Biochemist: The target is bacterial holo-[acyl-carrier-protein] synthase, which attaches a phosphopantetheine arm to acyl carrier protein. The binder is a nanobody, numbered sequentially rather than by an antibody scheme.

Target sequence: MLDIEIKGTGIDIIEVSRVNRLIDKYGDDFISKVFTENEWRYCSSKSNPSIHLSLRIAAKEAVAKALGWQKHSIPWKDIEYNVDDEVPKVILNGRLKALAVERGIHKIIVSGTHSKEYAVCNAIAVSK

Starting nanobody: EVQLVESGGGLVQAGGSLRLSCVASGIIFGSYFMAWYRQPPGNERDWVATIFTGLALYADSVKGRFTVSRDNAKNTLYLQMNSLEPEDTATYYCWDDESEIWGQGTLVTVSS

Predicted complex (target, then binder):
């Protein structure tokens, strides 16, 4: 516990209206490239899916920043924002999981919130 | 005050490559949604590619050949065009969602 080292941080804020325009214009092509099946199932069950989808985008951006991902495109489906418990958790797969292992990152702590107009999420990447 | 300036167009033989740039100047508050369009001679402007916070979306006609990318530090949007075909001949335009402005365009001519 006392030997926890912060390896990186990230924060991102997203306008919900911009996510709405992506959904309206690109539909399933956008959705299938960004969200895992679990994320889509959860968000589409809500009365305003766009707010919850926007939060996932902010979370994925924040996590990528915290991991130090520097390539042009985030492997979006490699980051899953999971809310099965009352506390949101991040599940990493693929190249981002590999990067986390390479950097000695054991856990990513996230906190996100939203309004009608914005979603914001921060991420803290920590060692053991 | 917001301006978009495209560059990098020119004449290239089929199979060749070009990289287009679009430099944004002025205040682009919250501009995470930028796009490339193209207008072939005598035709309407067609969507080519969109970038949203690093997510890239492509028209079917350019998938696998074109790559859109963005350098936020330089406020520059890029379009890497590989395996160019004569059908790619067009004036290419940059578009910014927040300001709803277009650039003036850069001409790409692909000869057979």
């Amino acid at each position: 516990m006392l030997d926890i080292e912060i390896k990186g941080t990230g924060i991102d804020i997203i306008e919900v209206s911009r996510v709405n325009r992506l959904i309206d214009k690109y539909g399933d092509d956008f959705i299938s490239k960004v969200f895992t099946e679990n994320e889509w199932r959860y968000c589409s069950s809500k009365s305003n899916p766009s707010i919850h989808l926007s939060l996932r985008i902010a979370a994925k951006e924040a996590v990528a920043k915290a991991l130090g991902w520097q390539k042009h495109s985030i492997p979006w489906k490699d980051i899953e924002y999971n809310v099965d418990d009352e506390v949101p958790k991040v599940i990493l797969n693929g190249r981002l999981k590999a990067l986390a292992v390479e950097r000695g990152i054991h856990k990513i702590i996230v906190s996100g919130t939203h309004s009608k107009e914005y979603a914001v999420c921060n991420a803290i990447a920590v060692s053991k | 005050e917001v301006q978009l300036v495209e560059s990098g167009g020119g004449l290239v033989q089929a199979g060749g490559s070009l990289r287009l740039s679009c430099v944004a100047s002025g205040i682009i508050f919250g501009s995470y949604f930028m796009a490339w369009y193209r207008q072939p001679p005598g035709n309407e402007r067609d969507w080519v590619a969109t970038i949203f916070t690093g997510l890239a979306l492509y028209a079917d006609s350019v998938k696998g050949r074109f790559t859109v990318s963005r350098d936020n530090a330089k406020n520059t949007l890029y379009l890497q065009m590989n395996s160019l075909e004569p059908e790619d001949t067009a004036t290419y335009y940059c578009w910014d969602d927040e300001s709803e402005i277009w650039g003036q365009g850069t001409l790409v001519t692909v000869s057979s």

What is the site like?

Structural biologist: It is mostly helical. The target offers hydrophobic L22, Y26, F30, V34, I57 and W76, along with positive R18, R21 and K33 and negative E61. All structures and outcomes here come from computation, not from measurement. Each variant is compared with its parent, the best design up to that point.

Biochemist: What does F29I+S31N do in CDR1?

Structural biologist: It is predicted to be neutral, so the parent stays. Both original residues only graze target R18, and neither replacement keeps a steady contact, although binder Y32 now rests against R18. These side chains appear peripheral.

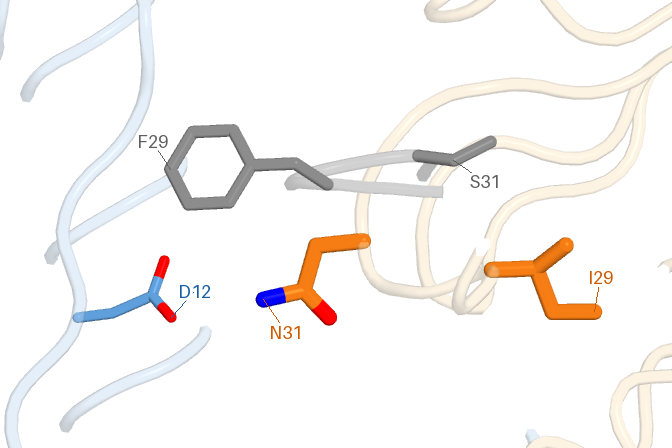
F29I+S31N near target D12, with the old binder laid onto the new pose, old side chains in gray, new ones in orange and target residues in blue. Here and below, any dashes link polar atoms that lie close in one sampled model; the text goes by what most predictions agree on, which may be fewer bonds.

Biochemist: And D97R, in CDR3?

Structural biologist: Computed binding goes down. Binder D97 forms salt bridges with target R18 and R21, whereas the variant cannot be placed reliably. Reversing the charge probably turns attraction into repulsion.

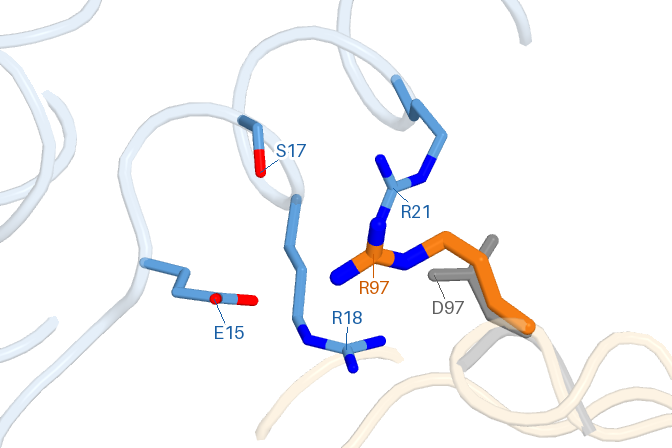
D97R laid onto the parent's pose, with target E15, S17, R18 and R21.

Biochemist: How does A56T in CDR2 fare?

Structural biologist: Computed binding is about the same, and the change is not kept. Binder A56 just brushes target K33, and threonine just brushes target S73. The added hydroxyl seems to find no partner in this pose.

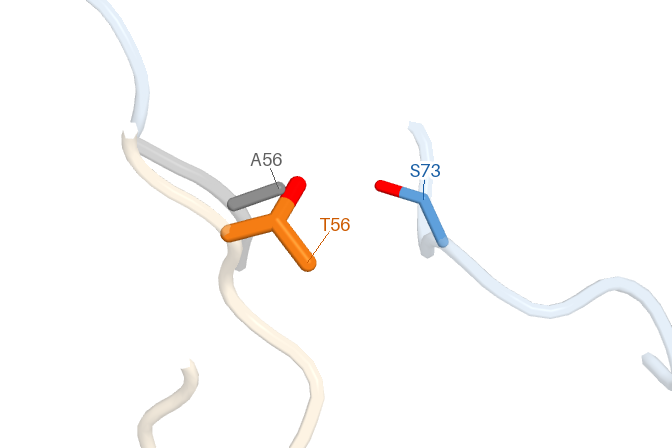
A56T beside target S73.

Biochemist: What about S31L in CDR1?

Structural biologist: It is predicted to be neutral. The serine makes only glancing contact with target R18, so there may be little to lose. The variant's pose is too uncertain to show what leucine does, and the parent stays.

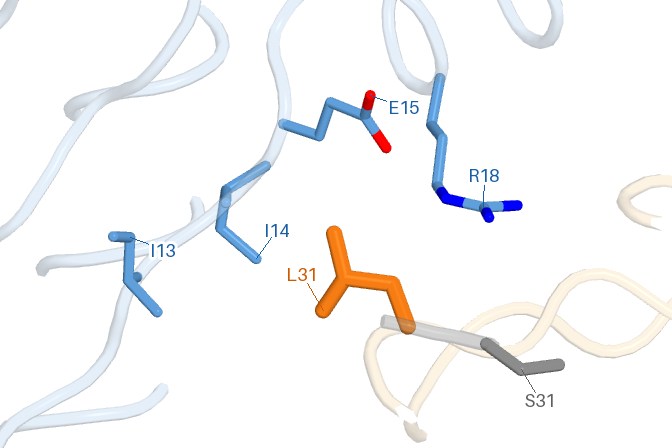
S31L with target I13, I14, E15 and R18.

Biochemist: What happens with D97Q?

Structural biologist: The variant is a poorer predicted binder, and its placement is unreliable. Glutamine can form hydrogen bonds but cannot replace the salt bridges to target R18 and R21. Since both an uncharged and a positive replacement lose ground, the negative charge itself probably matters.

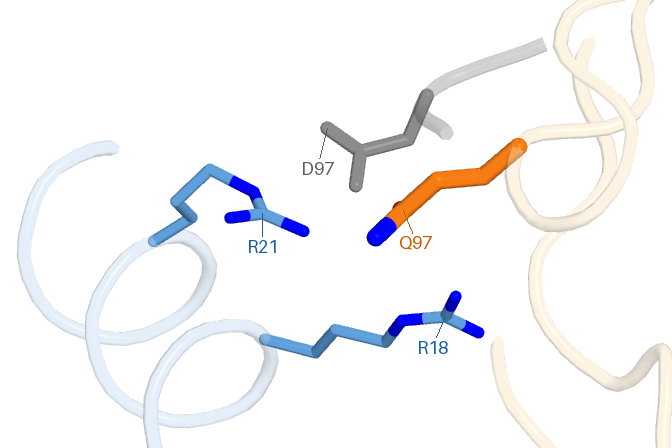
D97Q with target R18 and R21.

Biochemist: How about F52Y+L57A, both in CDR2?

Structural biologist: The pair is predicted to bind worse. In the parent, F52 lies against target L22 and I57, while binder L57 covers target Y26, F30 and K33. The variant has no dependable pose. Alanine may leave that surface uncovered, but its effect cannot be separated from the tyrosine's.

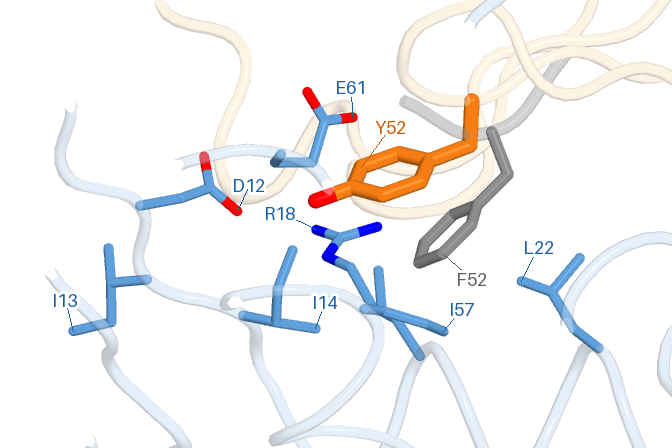
F52Y laid onto the parent's pose, with target residues including I14, R18, L22 and I57.

Biochemist: What does L55W do in the same loop?

Structural biologist: By the model, it is less likely to bind. Binder L55 nestles among target F30, V34 and W76. Tryptophan is also hydrophobic, but its rigid double ring may be too large for that pocket. There is no trustworthy pose to confirm this.

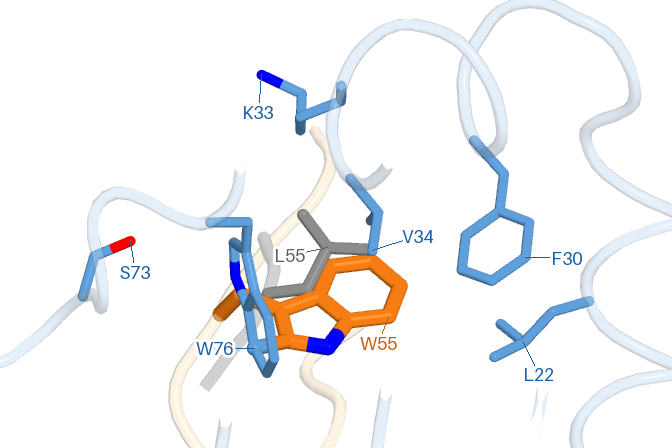
L55W with target residues including F30, K33, V34 and W76.

Biochemist: And F29A+G30S in CDR1?

Structural biologist: Computed binding hardly moves, so the starting design remains the parent. Faint contacts with target R18 give way to no steady ones, and binder F52 picks up target F30. Losing a whole ring at binder position 29 without evident cost suggests that it contributes little to the interface.

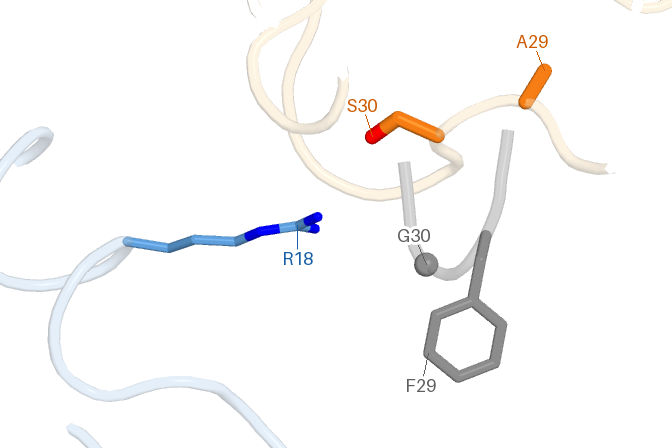
F29A+G30S near target R18, with the old binder laid onto the new pose.

Biochemist: What is the outcome for S31V?

Structural biologist: It is predicted to be neutral and is set aside. Serine only skims target R18, and the valine variant's position is uncertain. Neither hydrophobic replacement at binder position 31 offers a computed advantage.

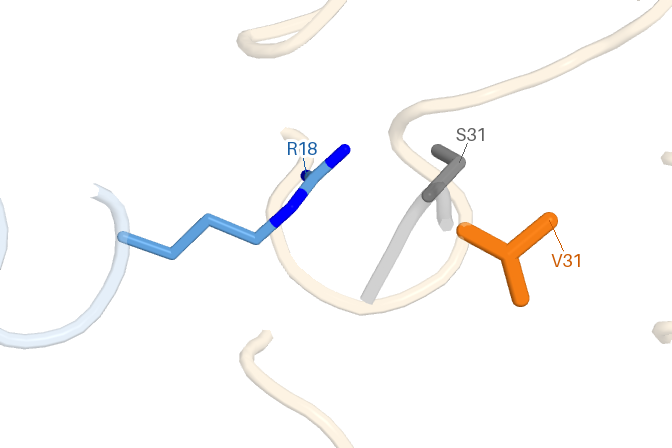
S31V beside target R18.

Biochemist: What about L55I?

Structural biologist: Computed binding goes up, and this variant becomes the parent. Isoleucine touches the same target F30, V34 and W76 as leucine, and binder Y32 gains packing against target R18. Branching closer to the backbone may suit the pocket or settle the loop, though the unchanged partners do not explain the gain.

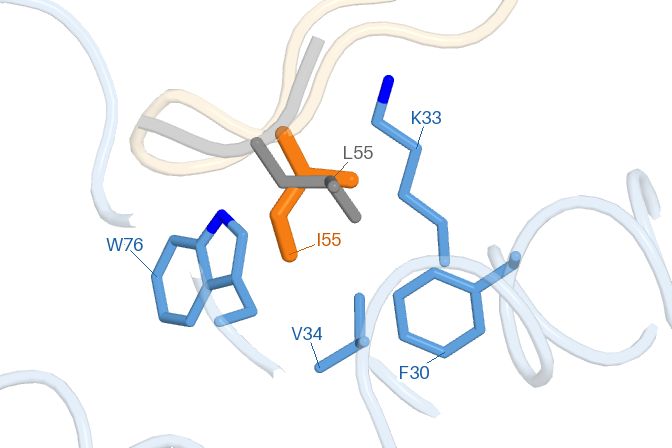
L55I with target F30, K33, V34 and W76.

Biochemist: How does T50W in CDR2 fare?

Structural biologist: It is predicted to be strongly deleterious. Binder T50 both packs against target Y26 and hydrogen-bonds to it, while the variant finds no convincing pose. Tryptophan removes the hydroxyl and probably crowds a spot suited to a small side chain.

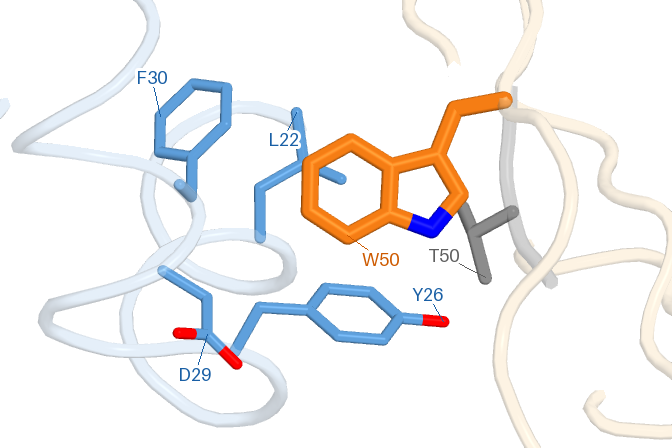
T50W with target L22, Y26, D29 and F30.

Biochemist: And F33Y+I55T, spanning CDR1 and CDR2?

Structural biologist: That variant is predicted to bind far worse. Binder F33 leans on target L22 and K25, and I55 occupies the target's F30, V34 and W76 pocket. Both changes bring hydroxyls to largely nonpolar contacts, where shedding water could be costly. With two changes and no reliable pose, neither can be singled out.

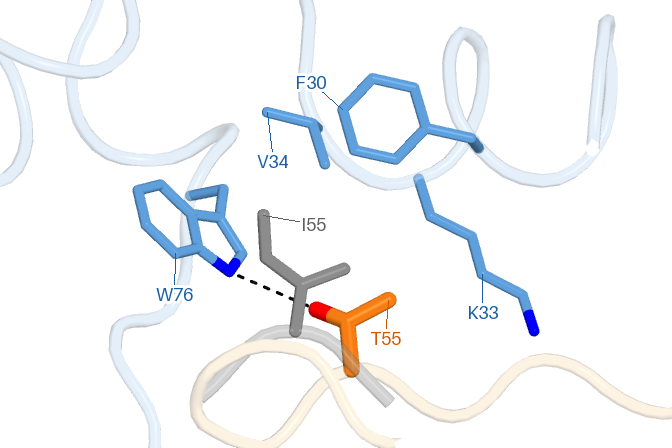
I55T with target F30, K33, V34 and W76.

Biochemist: What does A56T do on the parent carrying L55I?

Structural biologist: Here it is predicted to be beneficial, and it is kept. In this parent, A56 already makes a backbone hydrogen bond to target K33; threonine retains it and adds one through its side chain. Binder T53, I55 and E98 also gain packing against target E61, I57 and R18, respectively. The same change is neutral in the starting design, so L55I may position the loop to make use of the hydroxyl.

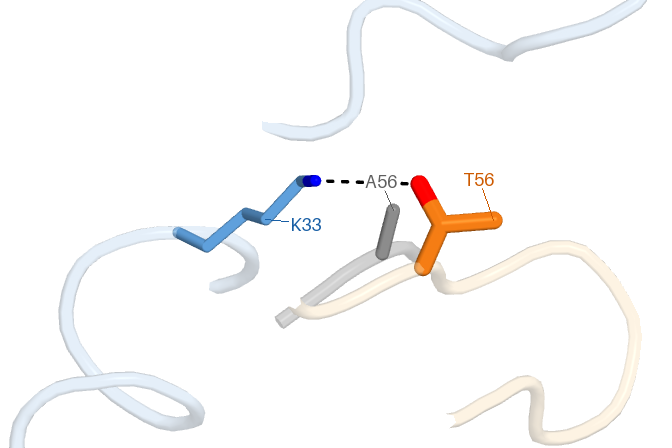
A56T beside target K33.

Biochemist: What happens with F33I+F52Y?

Structural biologist: Computed binding goes up sharply, giving a new parent. Binder position 33 trades target R21 for R18 and keeps L22. At binder position 52, tyrosine keeps target R18 and L22 but gives up I14 and V19. Binder T53 and E98 also lose their packing against target E61 and R18. These contacts do not account for so large a gain. Perhaps the smaller isoleucine and the tyrosine fit well together, but the credit belongs to the pair.

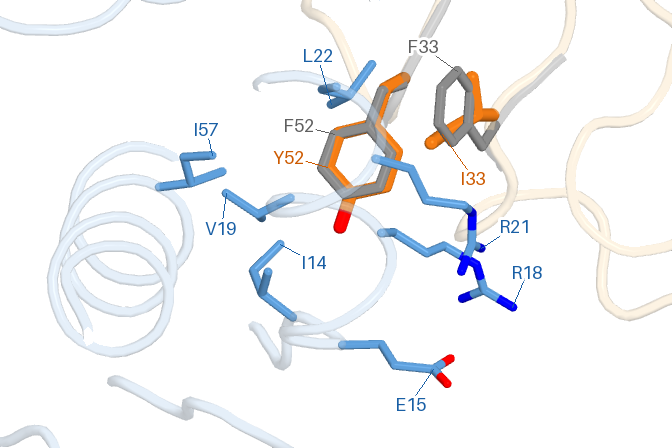
F33I+F52Y with target residues including I14, R18, V19, R21 and L22.

Biochemist: How about I33L+Y52F?

Structural biologist: It is a poorer predicted binder, so I33 and Y52 stay. Where isoleucine packs against target R18 and L22, leucine only grazes them and R21. Phenylalanine regains target I14 and V19, and binder D97 gains a salt bridge to target R18, yet these do not compensate. The branching of isoleucine, the tyrosine hydroxyl or both may matter.

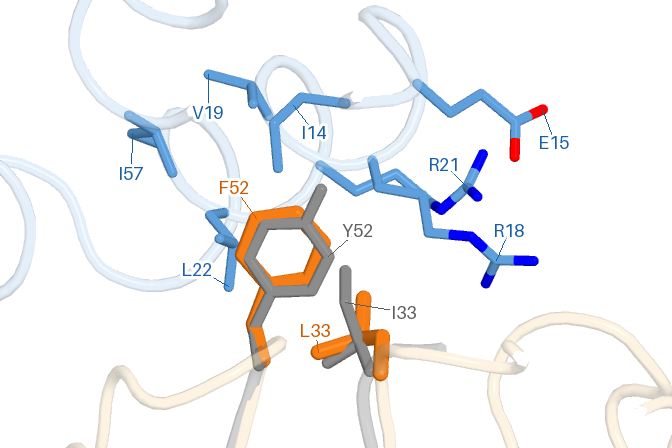
I33L+Y52F with target residues including I14, R18, V19, R21 and L22.

Biochemist: And Y32R+G54A, in CDR1 and CDR2?

Structural biologist: By the model, this variant is more likely to bind, and both changes carry forward. Binder G54 scarcely reaches target E61 and W76, whereas alanine packs against I74 and W76. Binder Y32 rests on target R18, and arginine instead puts a like charge near it. Binder T53 regains packing with target E61, while D97 loses packing with target R21. The added methyl looks the likelier source of the gain, but no variant isolates it.

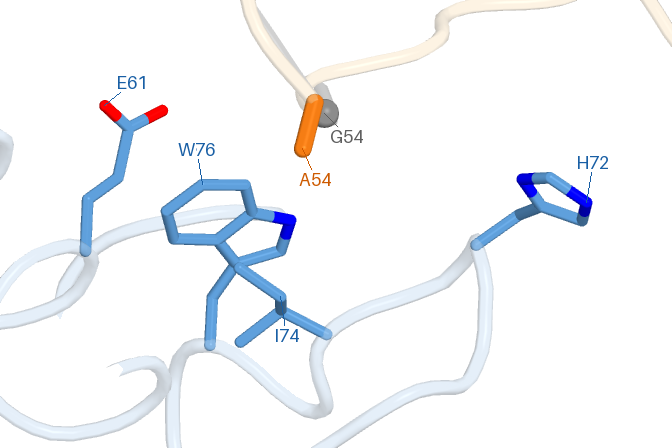
G54A with target E61, H72, I74 and W76.

Biochemist: What does L57F do?

Structural biologist: Computed binding goes down steeply. Binder L57 sits on target Y26 and F30, and phenylalanine reaches L22 and D29 as well. However, binder A54 loses target W76, binder I55 loses target I57, and binder T56 loses a hydrogen bond to target K33. The larger ring seems to gain its contacts by displacing the rest of CDR2.

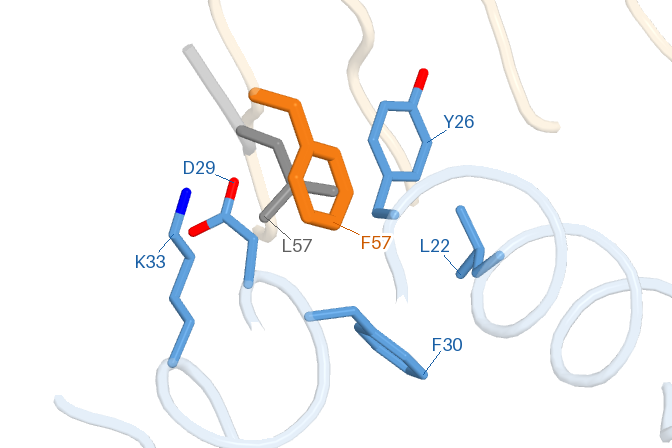
L57F with target L22, Y26, D29, F30 and K33.

Biochemist: What about T53I in CDR2?

Structural biologist: It is predicted to be neutral, so threonine stays. Isoleucine gives up the hydrogen bond to target E61 but still packs there and reaches target W76, while binder L57 adds contact with target K33. The extra packing plausibly offsets the lost polar interaction.

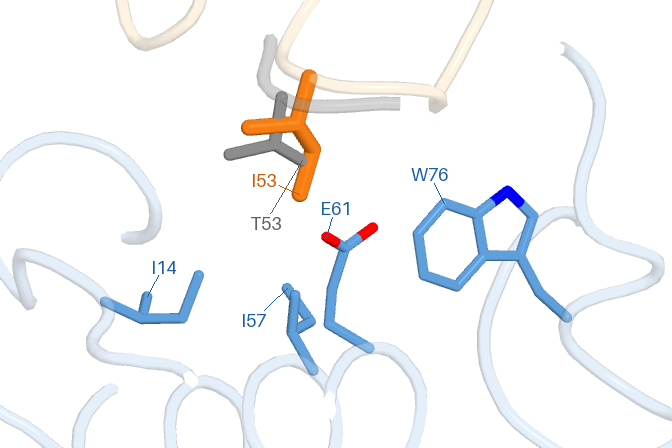
T53I with target I14, I57, E61 and W76.

Biochemist: How does I55F fare?

Structural biologist: It is predicted to bind much worse. Phenylalanine keeps target F30, V34 and W76 but exchanges target I57 for K33. Binder T53 and L57 lose packing against target E61 and F30, respectively, and binder T56 loses a hydrogen bond to K33. Binder L57 now meets target D29, and binder E98 approaches the like charge of target E15. As with tryptophan, an aromatic ring probably fits this pocket poorly.

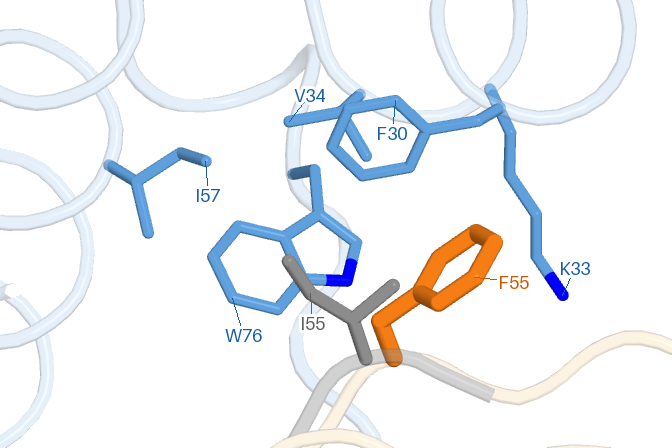
I55F with target F30, K33, V34, I57 and W76.

Biochemist: Which design is best overall?

Structural biologist: It carries Y32R+F33I+F52Y+G54A+L55I+A56T. It is predicted to bind far better than the start, and its interface is modelled with confidence.

Final nanobody: EVQLVESGGGLVQAGGSLRLSCVASGIIFGSRIMAWYRQPPGNERDWVATIYTAITLYADSVKGRFTVSRDNAKNTLYLQMNSLEPEDTATYYCWDDESEIWGQGTLVTVSS

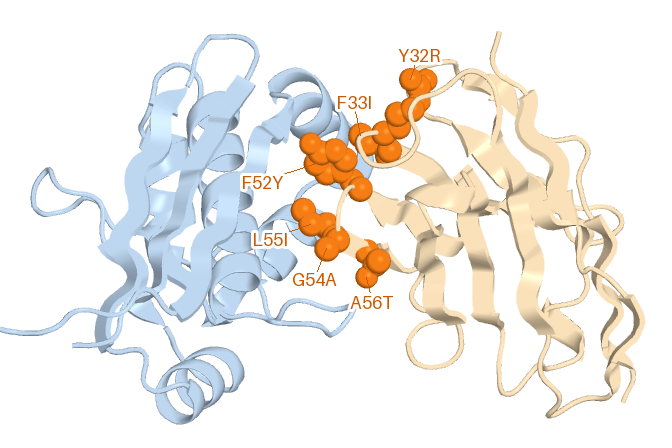
The whole final complex, with the target in pale blue, the binder in pale orange and side chains that differ from the start as orange spheres.

Biochemist: So what does this target want from a binder?

Structural biologist: The predictions favor a closely fitted CDR2 with aliphatic side chains on the hydrophobic surface. Binder I55 sits among target F30, V34, I57 and W76, binder L57 covers target Y26 and F30, and binder A54 meets target I74 and W76. Binder I33 and Y52, a branched side chain and an aromatic one, are favored as a pair over target R18 and L22.

Around that core, small hydroxyl side chains supply hydrogen bonds: binder T50 to target Y26, which framework W47 also contacts, T56 to target K33, and T53 to target E61, although isoleucine does about as well at 53. Acidic CDR3 residues suit the target's arginines, with binder D97 pairing with R21 and binder E98 with R18. Binder positions 29 to 31 tolerate the changes tried, even though S31 hydrogen-bonds to target R18 in the final model, and binder R32 has no demonstrated benefit of its own.

The predictions argue against aromatic bulk at binder positions 50, 55 and 57, against removing the negative charge at 97, and against adding hydroxyls at 33 and 55 together. They favor side chains that fit while preserving their neighbors' contacts over larger ones that simply touch more of the target.